# Designing a minibinder against a YgjP-like metallopeptidase domain protein

The target is a YgjP-like metallopeptidase domain-containing protein from the Parcubacteria group, and the sequence used here may represent just one domain of it.

Target sequence: MEKFLADKAGWILKKIAYFKKIGRSGLVIAKRGGVVEYRKLKHEARILVKEKINQINQVYNFSFNRISIKNHKSRWGSCSKKGNLNFNYKIIHLPVELAEYIIAHELCHLKELNHSSKFWTLVSKTIPDYKTRRRKLKAVFV

The site is largely helical. Target residues L5, W11, I12, I16, F19, I29 and V35 offer a nonpolar surface, while R66, S68 and K70 form a polar patch on a strand. The binder has 77 residues in three helices.

Starting binder: HNYSDEEVDEMFIEFLDELQDILNEMNLDQLVTLLLMTVPKVEDIGYREILAEQFIDAAKPDDQEDILKEYIKIINQ

Both the complexes and the binding outcomes described here come from computation, with nothing measured. Each round makes replacements in the current lead, initially the starting binder, and is compared with it. Residues belong to the binder unless marked as the target's.

Round 1. In F12Y+L19V, the original F12 rests against target F19, I29 and V35, and L19 against target W11 and I12. Predicted binding is about the same, so the lead stays. Y12 keeps all three partners, while the shorter V19 only grazes its two. The patch appears to accept an added hydroxyl on the ring.

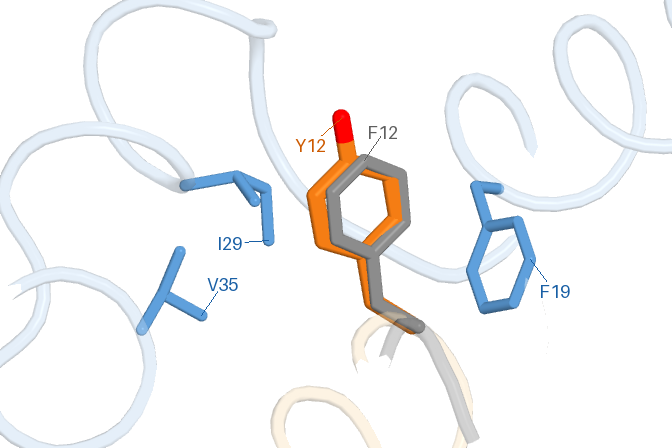
F12Y is shown with target F19, I29 and V35, with the old side chain gray, the new one orange and target residues blue. In every panel, a dashed line is a polar contact in that particular model; only those that persist from model to model count as bonds in the text.

Round 2. S4D+Y47F changes a serine that brushes target R24 and a tyrosine that hydrogen-bonds to that residue's backbone while lying against target I16, K20, S25, G26 and I29. The pair leaves predicted binding essentially unchanged and is not kept. D4 finds no lasting partner. F47 gives up the hydrogen bond but keeps the packing and adds target F19, suggesting that the ring matters more than its hydroxyl.

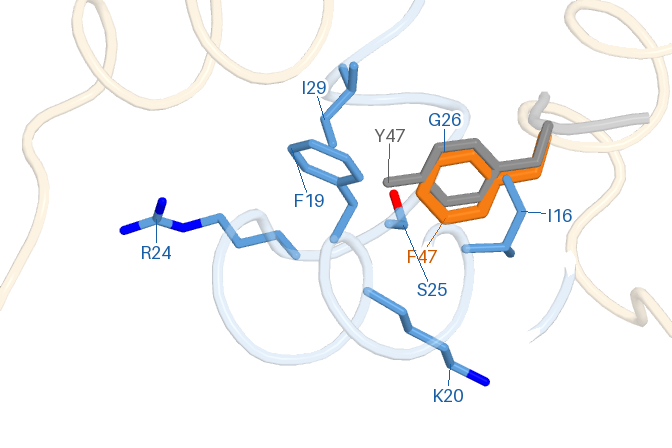
Y47F is shown among target I16, F19, K20, R24, S25, G26 and I29.

Round 3. E10D+I45E replaces E10, which forms a salt bridge with target K73, and I45, which touches target L27. Predicted binding is stronger, and this design becomes the current lead. Neither new residue holds a steady contact. Elsewhere, I13 gains target V35, Y47 gains target F19 and N24 adds a hydrogen bond to target R66, while D5 and D9 let go of target R32. A small resettling of the interface may explain the gain, but neither replacement can be credited alone.

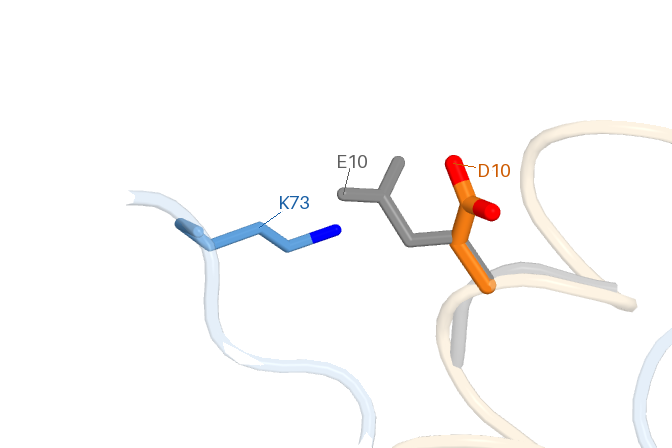
E10D is shown with target K73.

Round 4. Before L16E+Q30F, L16 sits at the fringe of target V35 and R39, and Q30 lies against target L5. The result is weaker predicted binding, and the pair is dropped. E16 hydrogen-bonds to target H72 and F30 touches target M1 and L5, but the binder shifts position and D9 loses target G34 and V35. The new contacts may come at the cost of a poorer overall fit.

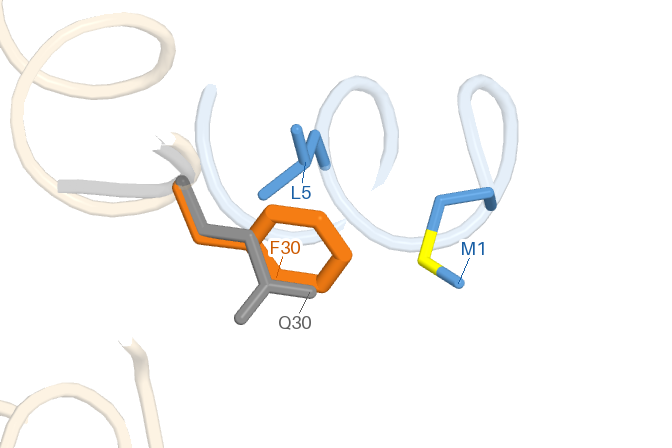
Q30F is shown with target M1 and L5, with the old binder laid onto the new pose.

Round 5. D21E+I50Y alters a salt bridge partner of target K70 and an isoleucine resting on target A30. Predicted binding becomes much weaker, so the lead stands. E21 preserves the salt bridge, and Y50 extends to target V35 and R39, while D9 loses target G34. The larger ring might wedge the surfaces apart, though the contacts do not clearly explain so large a loss.

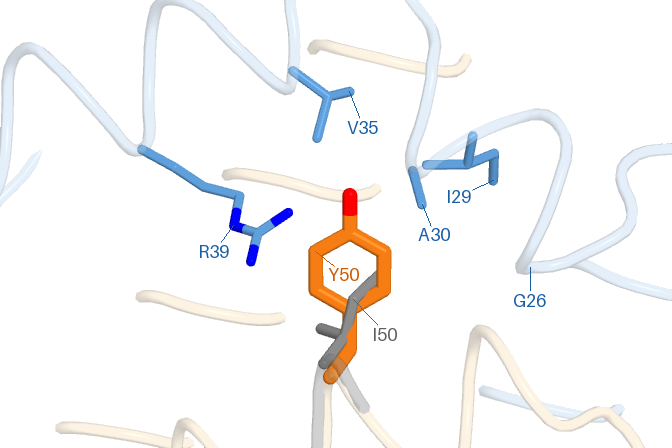
I50Y is shown with target G26, I29, A30, V35 and R39.

Round 6. With L19I+T38I, the outgoing L19 contacts target W11 and I12, and T38 contacts target A9, I12 and L13. There is no real change in predicted binding, and neither is adopted. I19 meets its partners only lightly, and I38 keeps target A9 and I12 but loses target L13. As in round 1, position 19 seems to tolerate another branched nonpolar side chain.

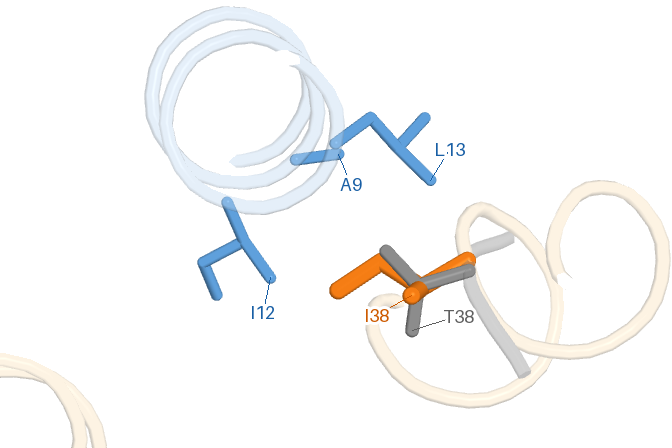
T38I is shown with target A9, I12 and L13.

Round 7. D21G+E53F replaces two acids, which form salt bridges with target K70 and R39, respectively. This design is set aside with weaker predicted binding. G21 scarcely reaches target K70, and F53 has no steady partner. Losing both charge pairs is a plausible cause, and glycine can also loosen a helix.

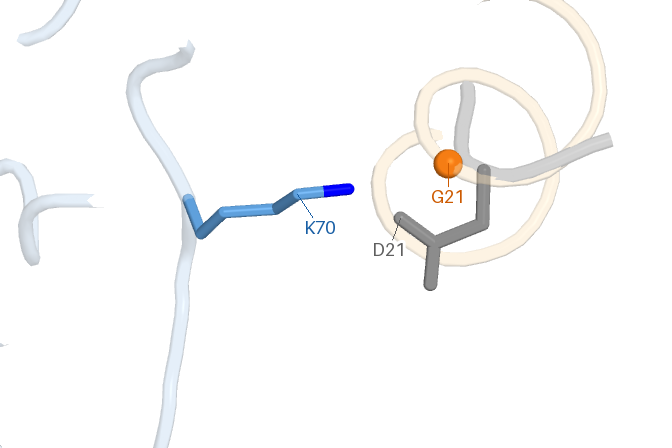
D21G is shown with target K70.

Round 8. Q30A+A58G shortens Q30, which lies against target L5, and A58, which grazes target R66. Predicted binding holds level, and the lead is unchanged. A30 nearly loses target L5, while the G58 backbone hydrogen-bonds to target R66. The glutamine's packing looks dispensable, unless new contacts are compensating for it.

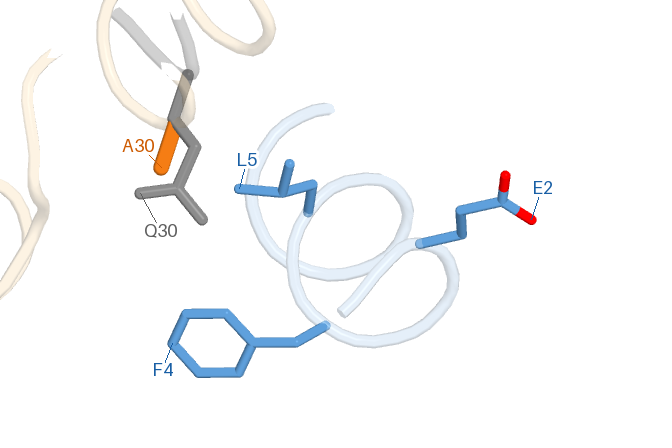
Q30A is shown with target E2, F4 and L5.

Round 9. S4D+F12M revisits the serine near target R24 and the ring against target F19, I29 and V35. Predicted binding comes out weaker, and the pair is discarded. D4 again has no steady partner. M12 reaches the same three residues, but F15 loses target I16 and D17 loses its hydrogen bond to target Y38. Since S4D was part of a neutral pair in round 2, suspicion falls on methionine, whose flexible chain may fill the patch less well than a flat ring.

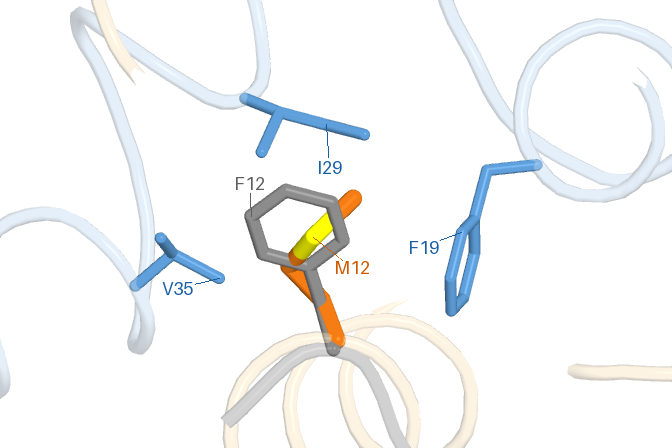
F12M is shown with target F19, I29 and V35.

Round 10. In N24R+D44W, the original N24 hydrogen-bonds to target R66 and S68, and D44 to the backbone of target G26. Far weaker predicted binding follows, and the lead remains. R24 brings a positive charge close to target R66, W44 lies against target K20, and the binder shifts with those hydrogen bonds gone. Charge repulsion and the loss of polar anchors probably both contribute.

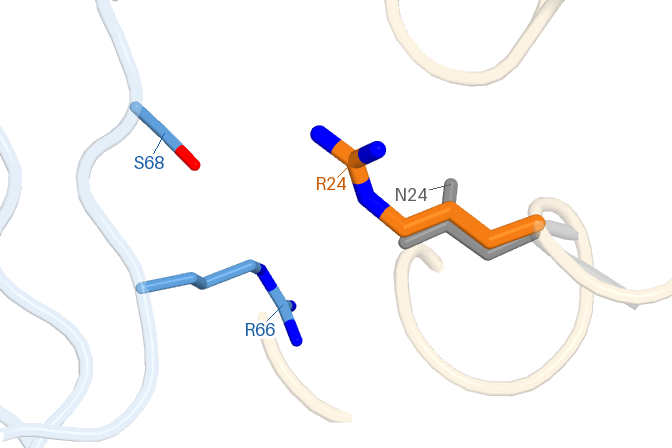
N24R is shown with target R66 and S68, with the old binder laid onto the new pose.

Round 11. D29S+P40G changes two residues in the second helix, neither in steady contact with the target. The pair gives stronger predicted binding and becomes the current lead. The new residues make no steady contact either, but D17 gains a salt bridge with target K70, Q20 a hydrogen bond to the backbone of target I69, and Q30 one to target E2. The effect is presumably indirect: removing a helical proline, for example, could let the binder settle differently.

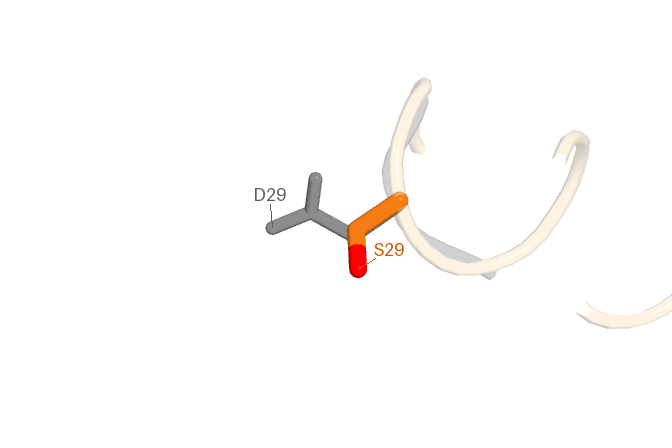
D29S is shown with no target residue close enough to be drawn.

Round 12. F15Y+Q20Y replaces F15, nestled against target W11, K15 and F19, and Q20, hydrogen-bonded to target K42 and the backbone of target I69. Predicted binding is weaker, so neither is carried forward. Y15 keeps its packing and adds a hydrogen bond to the backbone of target I12. Y20 merely rests on target S68, and N24 loses a hydrogen bond to target R66. The disrupted polar network may outweigh what Y15 adds.

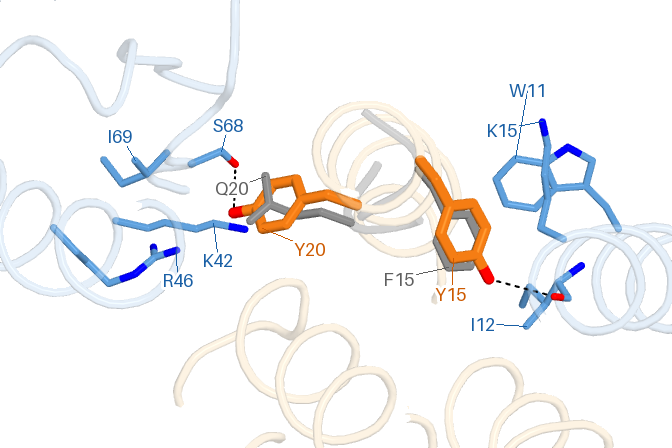
F15Y+Q20Y is shown with target W11, I12, K15, K42, R46, S68 and I69.

Round 13. F12W+I13V alters neighbors that share target V35, with F12 also touching target F19 and I29, and I13 touching target Y38 and N71. The design is dropped, as predicted binding is much weaker. W12 reaches target I16 as well, but V13 loses target V35, V8 loses target F19 and Q20 loses target K42. Tryptophan may be too bulky where tyrosine was tolerated, although the shortened residue 13 could share responsibility.

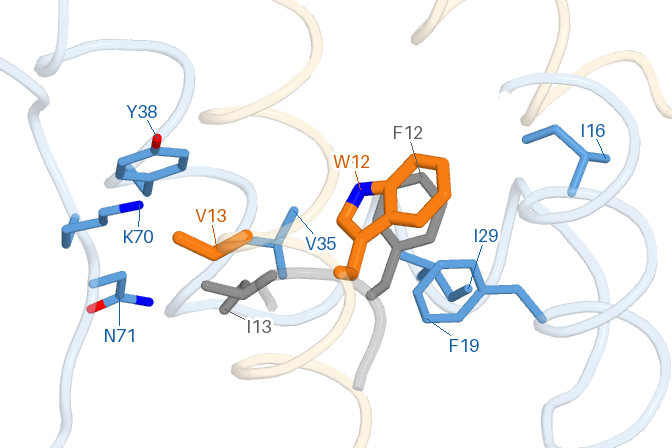
F12W+I13V is shown with target I16, F19, I29, V35, Y38, K70 and N71.

Round 14. E14D+G40S involves two residues without steady target contacts. Predicted binding stays much as it was, and so does the lead. D14 hydrogen-bonds to target N71 and pairs with target K73, while S40 remains unengaged and Q20 loses target I69. Exposed polar contacts often add little, probably because water already satisfies those groups.

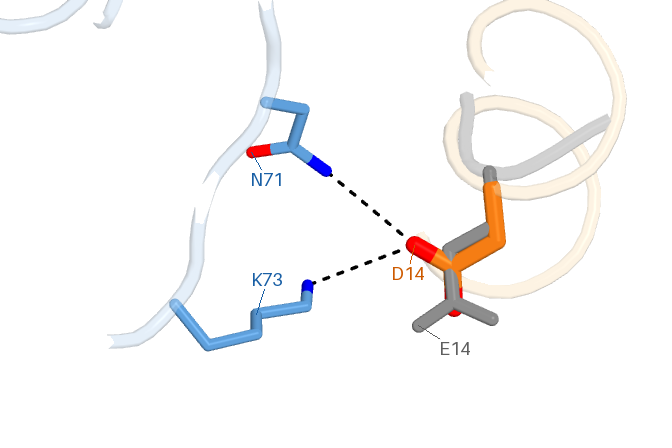
E14D is shown with target N71 and K73.

Round 15. For Y3F+D17N, the outgoing Y3 skims target Y18, I22 and R24, and D17 forms a salt bridge with target K70 and a hydrogen bond to the backbone of target N71. Weaker predicted binding leaves the lead in place. F3 makes a backbone hydrogen bond to target R24. N17 keeps the bond to target N71 but, being neutral, cannot form the salt bridge, a likely source of the loss.

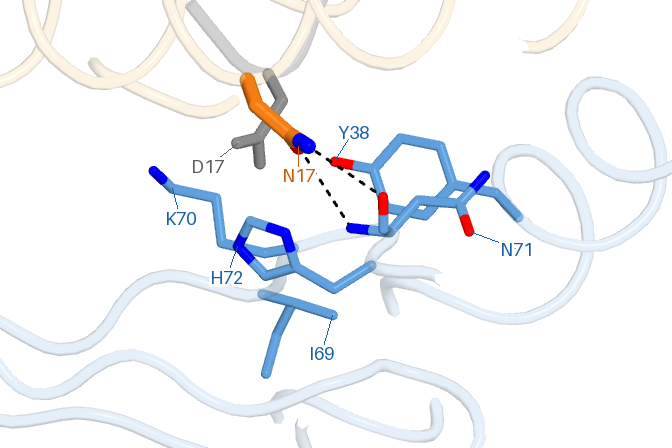
D17N is shown with target Y38, I69, K70, N71 and H72.

Round 16. Y3F+K41L changes the same lightly engaged tyrosine and a lysine lying against target L13. Predicted binding is comparable to the lead's, and the pair is not kept. F3 only brushes target Y18, and L41 only brushes target L13. This tolerance of Y3F points toward D17N as the costly replacement in round 15.

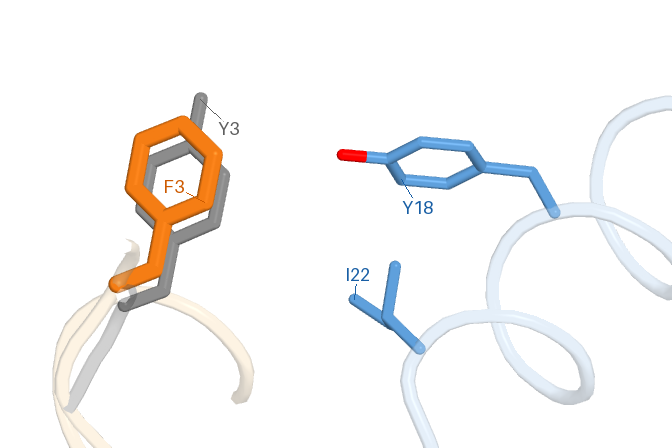
Y3F is shown with target Y18 and I22.

The best design overall comes from round 11 and carries E10D+D29S+P40G+I45E. Its predicted binding is stronger than the starting binder's, and its interface is modeled with confidence.

Final binder: HNYSDEEVDDMFIEFLDELQDILNEMNLSQLVTLLLMTVGKVEDEGYREILAEQFIDAAKPDDQEDILKEYIKIINQ

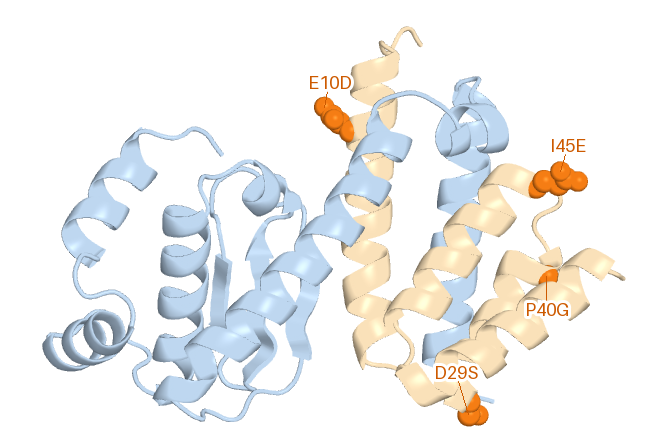
The whole final complex is shown with the target pale blue, the binder pale orange and the side chains that differ from the start as orange spheres.

The predictions favor a broad nonpolar face with closely fitted side chains. Position 12 suits phenylalanine or tyrosine against target F19, I29 and V35, with isoleucine beside it at 13. Aromatic rings at 15 and 47 and aliphatic residues at 19, 34, 50 and 51 cover much of the remaining surface, including target W11, I12 and I16.

Around that face, the predictions favor acids at 17 and 21 for target K70, at 53 for target R39 and at 44 for the backbone of target G26. Neutral amides at 20 and 24 supply hydrogen bonds along the target's strand. Because replacements came in pairs, these preferences are inferences.

The predictions argue against a positive charge near target R66, against removing the paired acids, and against extra bulk such as tryptophan at 12 or 44 and tyrosine at 20 or 50. Additional contacts alone are a poor guide. Both predicted gains come from replacements that end up without steady target contacts, so positions outside the interface also deserve attention.